# Building a minibinder around a tyrosine on a SnoaL-like domain

A tyrosine sits on one helix of this bacterial SnoaL-like domain-containing protein, offering a binder both an aromatic ring to lean against and a hydroxyl to hydrogen-bond with. Our starting point is a 66-residue minibinder that reaches this site with two helices and an N-terminal loop. Every structure and every change in binding described here is a computer prediction, with nothing measured.

Target sequence: MERSAFRRAVEAKDLGALIDTFAEDGVLNSPVSFQPFRGRKAIGGLLYVLMDVFEDFHYTDEFEAPNGGMALVFRARVGDREVQGVDLLRFGPGGRVRELTVMIRPLSGLQALTEAVGPRLRTLGVDRRQ

Starting binder: SMEPIPLSPEFKSLILEVIEQNSPRARELGDKIRNLLFKGPPPSDEQLEAMRKELAEYLEEVRRQQ

Structure prediction before any mutation:
Amino acid sequence: MERSAFRRAVEAKDLGALIDTFAEDGVLNSPVSFQPFRGRKAIGGLLYVLMDVFEDFHYTDEFEAPNGGMALVFRARVGDREVQGVDLLRFGPGGRVRELTVMIRPLSGLQALTEAVGPRLRTLGVDRRQ
Amino acid sequence: SMEPIPLSPEFKSLILEVIEQNSPRARELGDKIRNLLFKGPPPSDEQLEAMRKELAEYLEEVRRQQ
């Protein structure tokens, strides 16, 4: 799988393709809790919610590490709050995402994100504490 | 919304399984689920049951094709 598949799926808003870029035992580390989302089902539920909550999502920068990892800088809105974040990607065998770590600024934007995402995750049974 | 909509464990599992599917139909159902649960007024029990049945029927079709 091409390393660019993750970015292409996000930009196409194609959740099925995006979930497919993850390893089956892939991990997503959210900006709000150290407990990760593990596996495609939990990650898929989270990404499904995020696609609704983020508005005007777009990548602004891409950096490649010598070890083959990637950093994708993004901007978006949550309601009337602007956010800037970074998707830190580590790839495993076959070029699938083994680990995604997301970091977001500023605090007020991250708080707005948490307030929008938490109830939706609980409704779907995808609590970040699971 | 102020409070999460109470869904049965079965219904939650169906939703997560459907949104994991990589197909145009799964994408349509994902949009319907989003509109039902997170947009507009709280759904009725009848709307929830109709959605649950639609998801179950789709997944049965998917399993038959595998």
């Amino acid at each position: 799988m091409e390393r660019s598949a993750f970015r292409r799926a996000v930009e196409a808003k194609d959740l099925g393709a995006l979930i497919d870029t993850f390893a089956e035992d892939g991990v997503l580390n959210s900006p709000v809790s150290f407990q990760p989302f593990r596996g495609r089902k939990a990650i898929g539920g989270l990404l499904y919610v995020l696609m609704d909550v983020f508005e005007d999502f777009h990548y602004t920068d891409e950096f490649e590490a010598p070890n083959g990892g990637m950093a994708l800088v993004f901007r978006a809105r949550v309601g009337d709050r602007e956010v800037q974040g970074v998707d830190l990607l580590r790839f495993g065998p076959g070029g699938r995402v083994r680990e995604l770590t997301v970091m977001i600024r500023p605090l007020s934007g991250l708080q707005a994100l948490t307030e929008a995402v938490g109830p939706r995750l609980r409704t779907l049974g995808v609590d970040r504490r699971q | 919304s102020m409070e999460p909509i109470p869904l049965s464990p079965e219904f939650k599992s169906l939703i997560l399984e459907v949104i994991e599917q990589n197909s145009p139909r799964a994408r349509e159902l994902g949009d319907k689920i989003r509109n039902l649960l997170f947009k507009g007024p709280p759904p009725s029990d009848e709307q929830l049951e109709a959605m649950r049945k639609e998801l179950a029927e789709y997944l049965e079709e998917v399993r038959r094709q595998q």

The tyrosine is target Y48. Binder helix 2 meets it and nearby D52, while helix 1 and the loop touch the target's T123–L124 stretch. Substitutions always refer to the binder, and each variant is built on and compared with the reference, the best design so far.

## Helix 2 at the tyrosine

G30Q+R34Y improves predicted binding. Both helix 2 positions keep their backbone hydrogen bonds to target Y48. The arginine's salt bridge with target D52 gives way to a tyrosine that lies against Y48, V49 and D52 and hydrogen-bonds to D52, R120 and the V49 backbone. The ring may suit this partly nonpolar patch, though replacing glycine could also steady the helix. This variant becomes the reference.

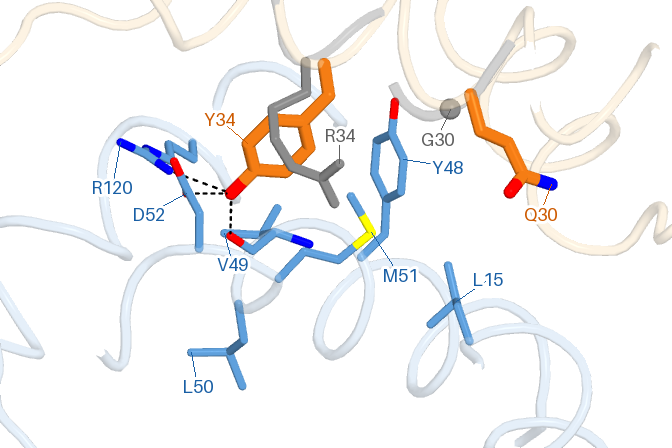
R34Y and G30Q near target Y48, V49, D52 and R120, with old side chains in gray, new ones in orange and target residues in blue. Only one of the repeated predictions is pictured each time, with dashes for its possible hydrogen bonds; the text goes by what most predictions agree on, which may be fewer bonds.

## The N-terminal loop and helix 1

With M2F+K12Q, predicted binding improves. In the loop, methionine only grazes target P119, whereas phenylalanine covers P119 and R120. On helix 1, glutamine keeps the lysine's contact with target L124, adds G125 and hydrogen-bonds to the T123 backbone. An amide is a natural partner for exposed backbone, but either change could be responsible. Both carry forward.

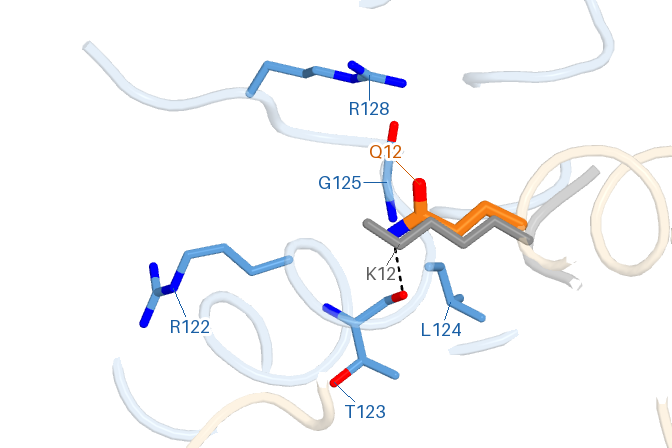
K12Q beside target T123, L124 and G125.

S13E+E20L leaves predicted binding about the same. E13 forms a salt bridge with target K41 just as position 20 gives one up, and the new leucine rests against target I19, R40 and K41. These helix 1 changes may offset each other, and the reference stays.

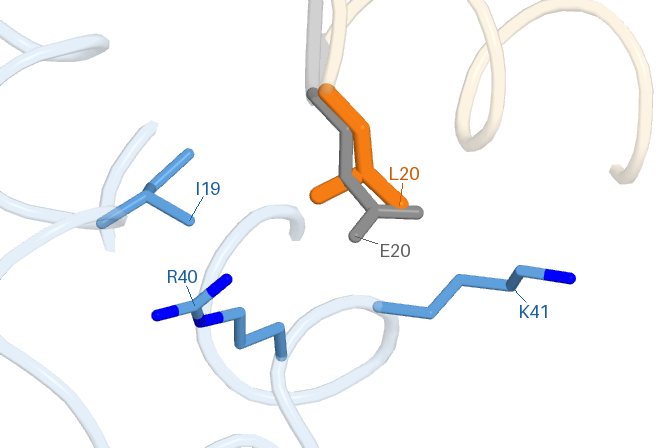
E20L with target I19, R40 and K41.

L7H+Q12H+L37M sharply reduces predicted binding. H7 loses the leucine's contact with target T123, and H12 touches target K41, L124 and V126 without the glutamine's hydrogen bond. Binder I5 also loses its backbone bond to T123. M37, on helix 2, gains contact with target L124, apparently too little to make up for the looser hold on T123.

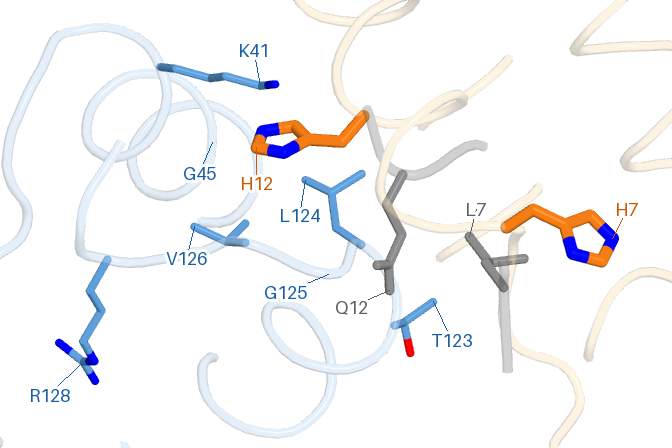
Q12H and L7H near target K41, T123, L124 and V126.

Predicted binding also falls steeply with Q12F+K39Y. Phenylalanine reaches target K41, G45, L124 and V126 but cannot hydrogen-bond to T123. In the loop after helix 2, Y39 replaces a salt bridge to target D52 with a hydrogen bond. The binder shifts and its F2 leaves target P119 and R120, suggesting that new nonpolar contact can come at the expense of overall fit.

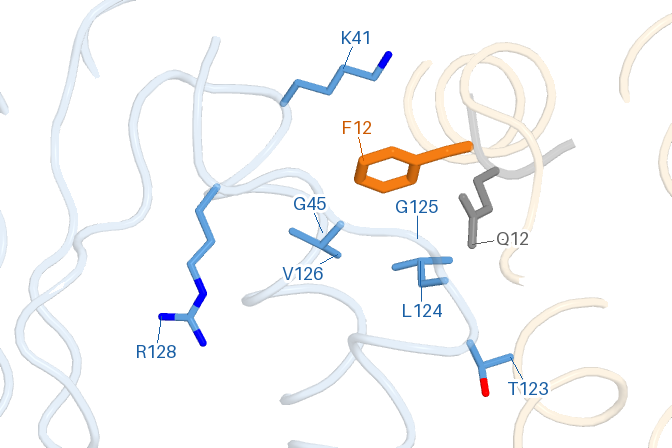
Q12F among target K41, G45, L124 and V126.

## Side chains around R120 and T123

For F2E+Y34F, predicted binding is essentially unchanged. E2 trades the ring's contacts for a salt bridge with target R120. F34 stays against target Y48 and D52 but lacks the hydroxyl that bonds to D52 and R120. Those bonds may be dispensable, unless the new salt bridge masks their loss. Neither substitution is kept.

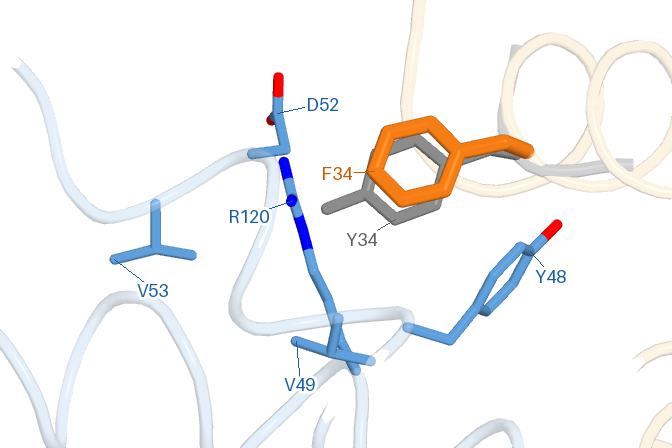
Y34F beside target Y48, D52 and R120.

L7Y+L37W reduces predicted binding drastically. In the reference, L7 touches target T123, and L37 lies just within reach of T123 and L124. Two larger rings might crowd this stretch, but the variant cannot be placed reliably on the target, so there are no contacts to test that idea.

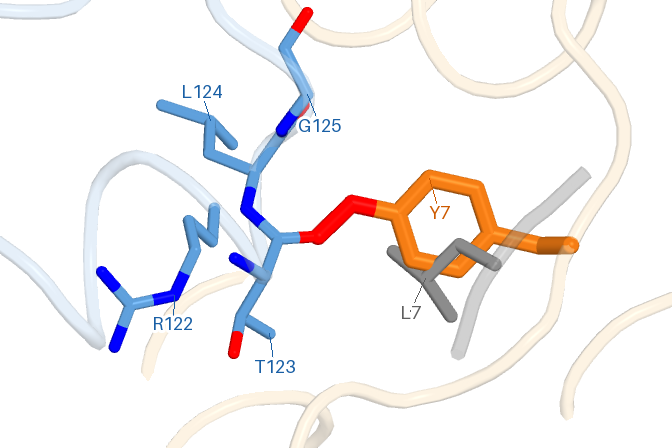
L7Y with target R122, T123, L124 and G125.

P4Y+N22Y reduces predicted binding. Both loop positions gain neighbors: Y4 adds target T123 to the proline's P119 and R122, and Y22 adds target A17 to G16. Binder Y34 loses its bond to target R120 but gains other contacts. The contacts do not explain the decline, though losing proline's rigidity might contribute.

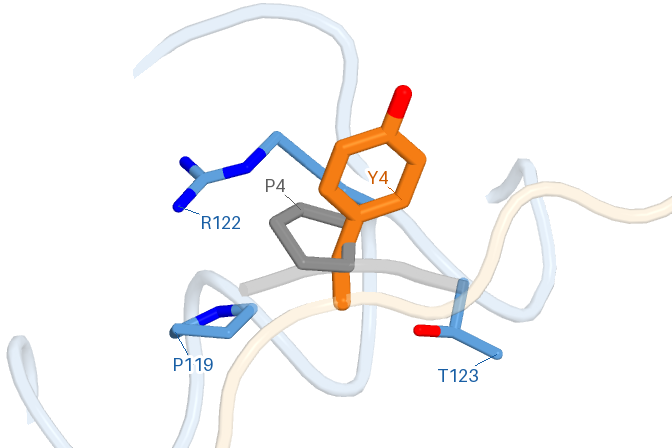
P4Y against target P119, R122 and T123.

Q12K+Y34I brings a large reduction in predicted binding. The restored lysine touches only target L124, without the bond to T123. Isoleucine still meets target Y48 and D52 but loses the tyrosine's side-chain hydrogen bonds. Since the F34 variant holds up without those bonds, the missing ring or the missing glutamine is a likelier cause.

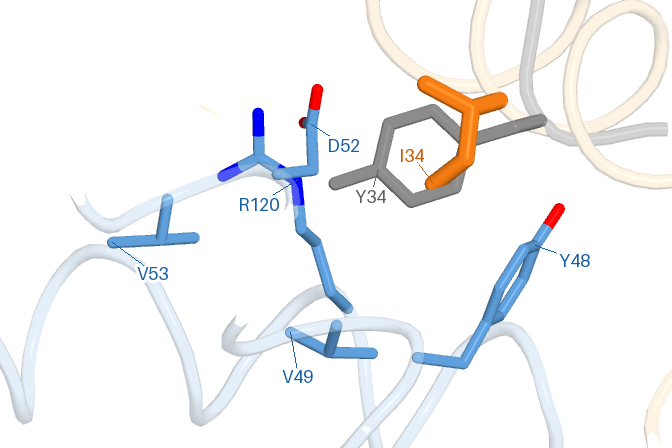
Y34I near target Y48, D52 and R120.

F2S+Q12K likewise leaves predicted binding greatly reduced. Serine is too small to cover target P119 and R120, and K12 again lacks the T123 bond. Here the binder's Y34 remains and even gains contacts, which points to the loop and the start of helix 1 as important in their own right.

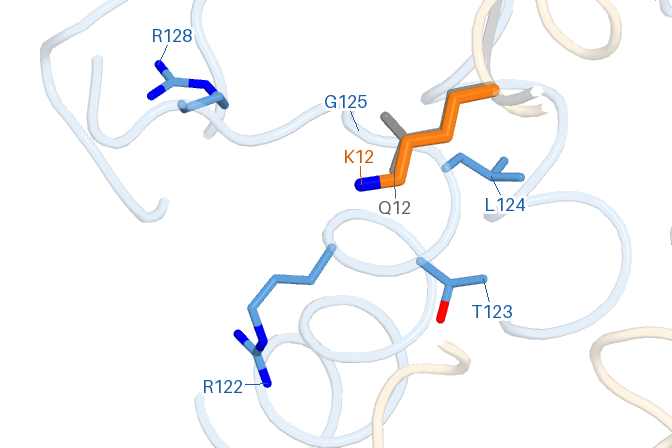
Q12K next to target T123, L124 and G125.

## Along the face of helix 1

Predicted binding is much reduced by P4Y+I15N. Y4 moves from target P119 toward T123, still touching R122. The isoleucine at 15 nestles against target L124, while asparagine scarcely reaches it. Exchanging a hydrophobic partner for a short polar one plausibly hurts, although P4Y may share the blame.

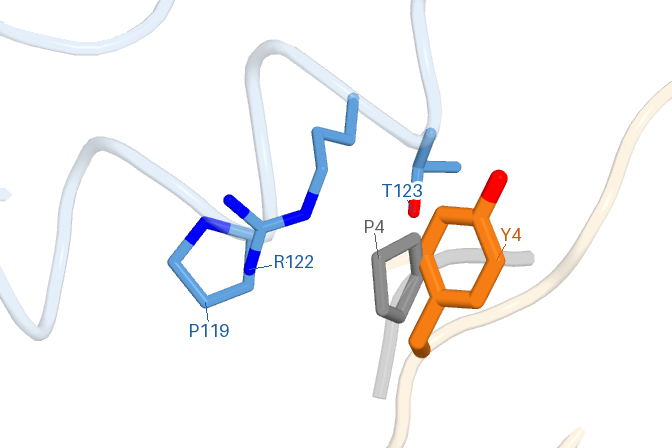
P4Y alongside target P119, R122 and T123.

I19V+E20K also cuts predicted binding heavily. Valine retains target G44 and Y48 and adds L15, so it shows no obvious loss. K20 keeps contact with target R40 but loses the salt bridge to K41. A positive charge beside these two basic residues is the more apparent liability.

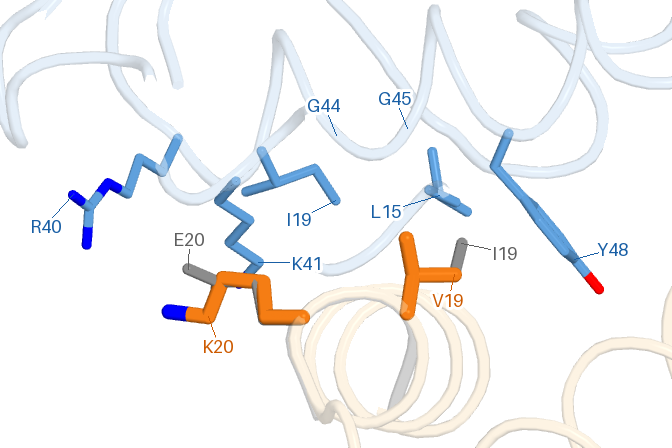
I19V and E20K near target L15, R40, K41, G44 and Y48.

With F2Q+Q12S, predicted binding is reduced. Q2 finds no lasting partner in place of target P119 and R120. The short serine bonds to the backbone of target L124 instead of T123 and gives up the glutamine's packing. Binder L7 takes over from I5 in bonding to T123, so the loop seems to settle differently.

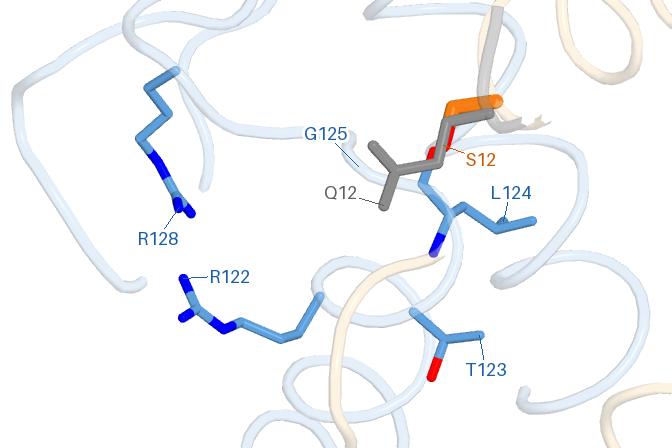
Q12S near target T123, L124 and G125.

## Across both helices

E20L+Y34W+P42R improves predicted binding. Leucine again exchanges the salt bridge with target K41 for contact with target I19, while still touching R40 and K41. Tryptophan spreads over target Y48, V49 and D52 without the tyrosine's side-chain hydrogen bonds. Loop position 42 has no persistent target contact before or after, and binder K39 loses its salt bridge to D52. Broader nonpolar packing is a reasonable explanation, though no substitution is isolated. All three enter the reference.

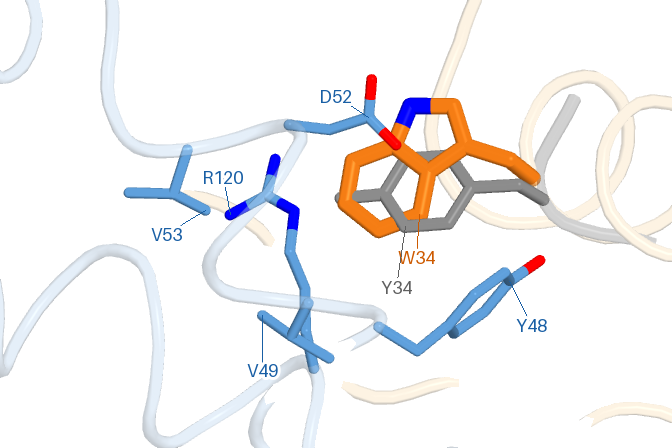
Y34W with target Y48, V49 and D52.

S13E+W34F makes no appreciable difference to predicted binding. Where serine only brushes target K41, glutamate forms salt bridges with K41 and R129. The smaller ring at 34 loses target V49, while binder K39 regains its bridge to D52. Charge pairing may compensate for lost packing, and the reference stands.

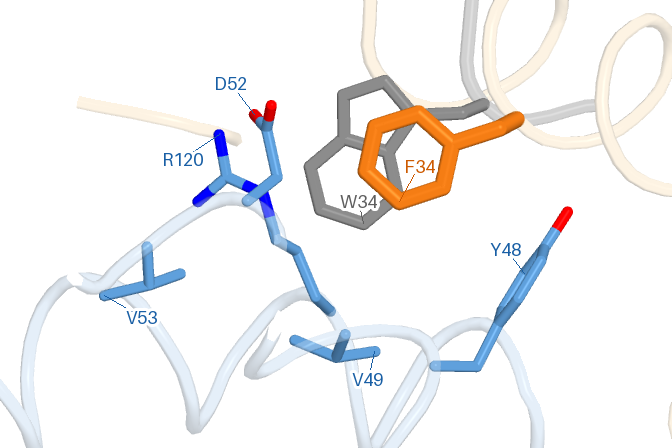
W34F beside target Y48, V49 and D52.

L20A+F38Q reduces predicted binding. Alanine gives up nearly all of leucine's contact with target I19, R40 and K41. On helix 2, F38 spans target R120, T123 and L124, whereas glutamine engages only R120. Its new hydrogen bonds apparently cannot offset the nonpolar surface lost at the two positions.

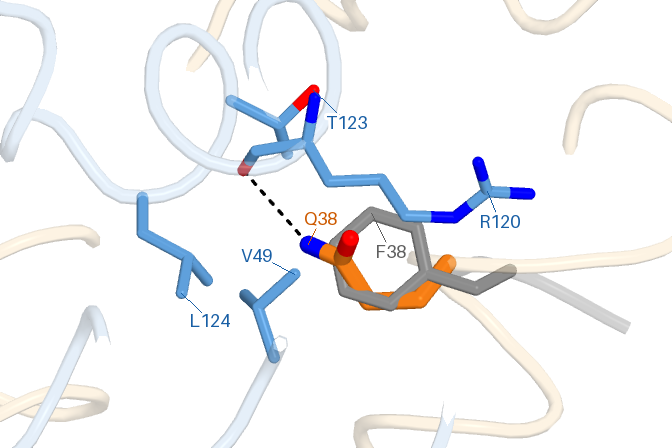
F38Q near target R120, T123 and L124.

F2I+I15E lowers predicted binding severely. I2 loses target R120 and only skims P119, so being hydrophobic is not enough to reproduce the ring's contacts. E15 still touches target L124, but puts a charge against a leucine, which probably carries a cost for shedding water.

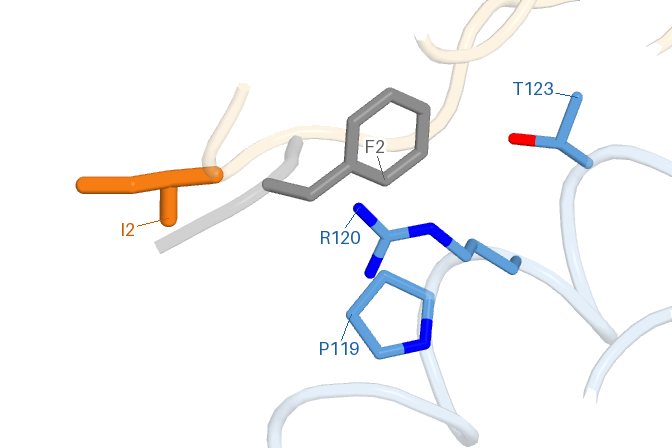
F2I by target P119, R120 and T123.

## What this target wants

The best design is the E20L+Y34W+P42R variant, which also carries M2F, K12Q and G30Q. Its modelled interface is confident, and its predicted binding is greatly improved over the start.

Final binder: SFEPIPLSPEFQSLILEVILQNSPRARELQDKIWNLLFKGPRPSDEQLEAMRKELAEYLEEVRRQQ

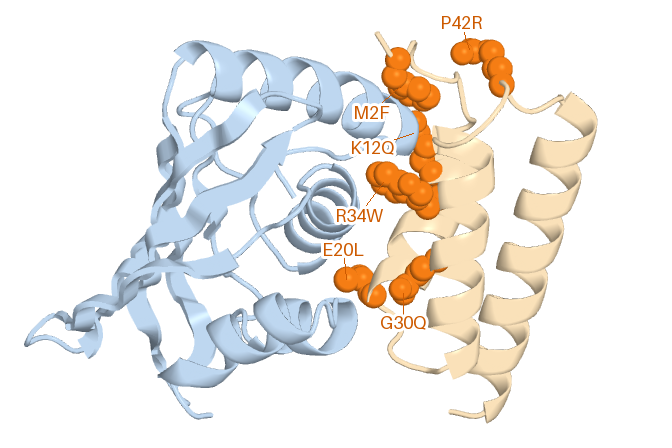
The final complex, with the target in pale blue, the binder in pale orange and side chains that differ from the start as orange spheres.

Because substitutions come in groups, the preferences at single positions are inferences. At target Y48, V49 and D52, the predictions favor an aromatic ring at binder position 34, with no clear need for a hydroxyl. Binder I19, Q30 and I33 also surround Y48.

At target T123 and L124, they favor glutamine at binder position 12, bonding to the backbone, supported by nonpolar L7, I15 and F38. The binder's loop does well with P4, the backbone bond from I5, and phenylalanine at position 2, though glutamate paired with target R120 appears tolerable there. Facing target R40 and K41, binder position 20 suits leucine or glutamate, and binder E17 supplies a salt bridge to K41.

The predictions argue against lysine or alanine at binder position 20, polar side chains at 15 and 38, and enlarging 7 and 37 together. Above all, they discourage changes that disturb the binder's hydrogen bonds to target T123, even when new contacts appear elsewhere.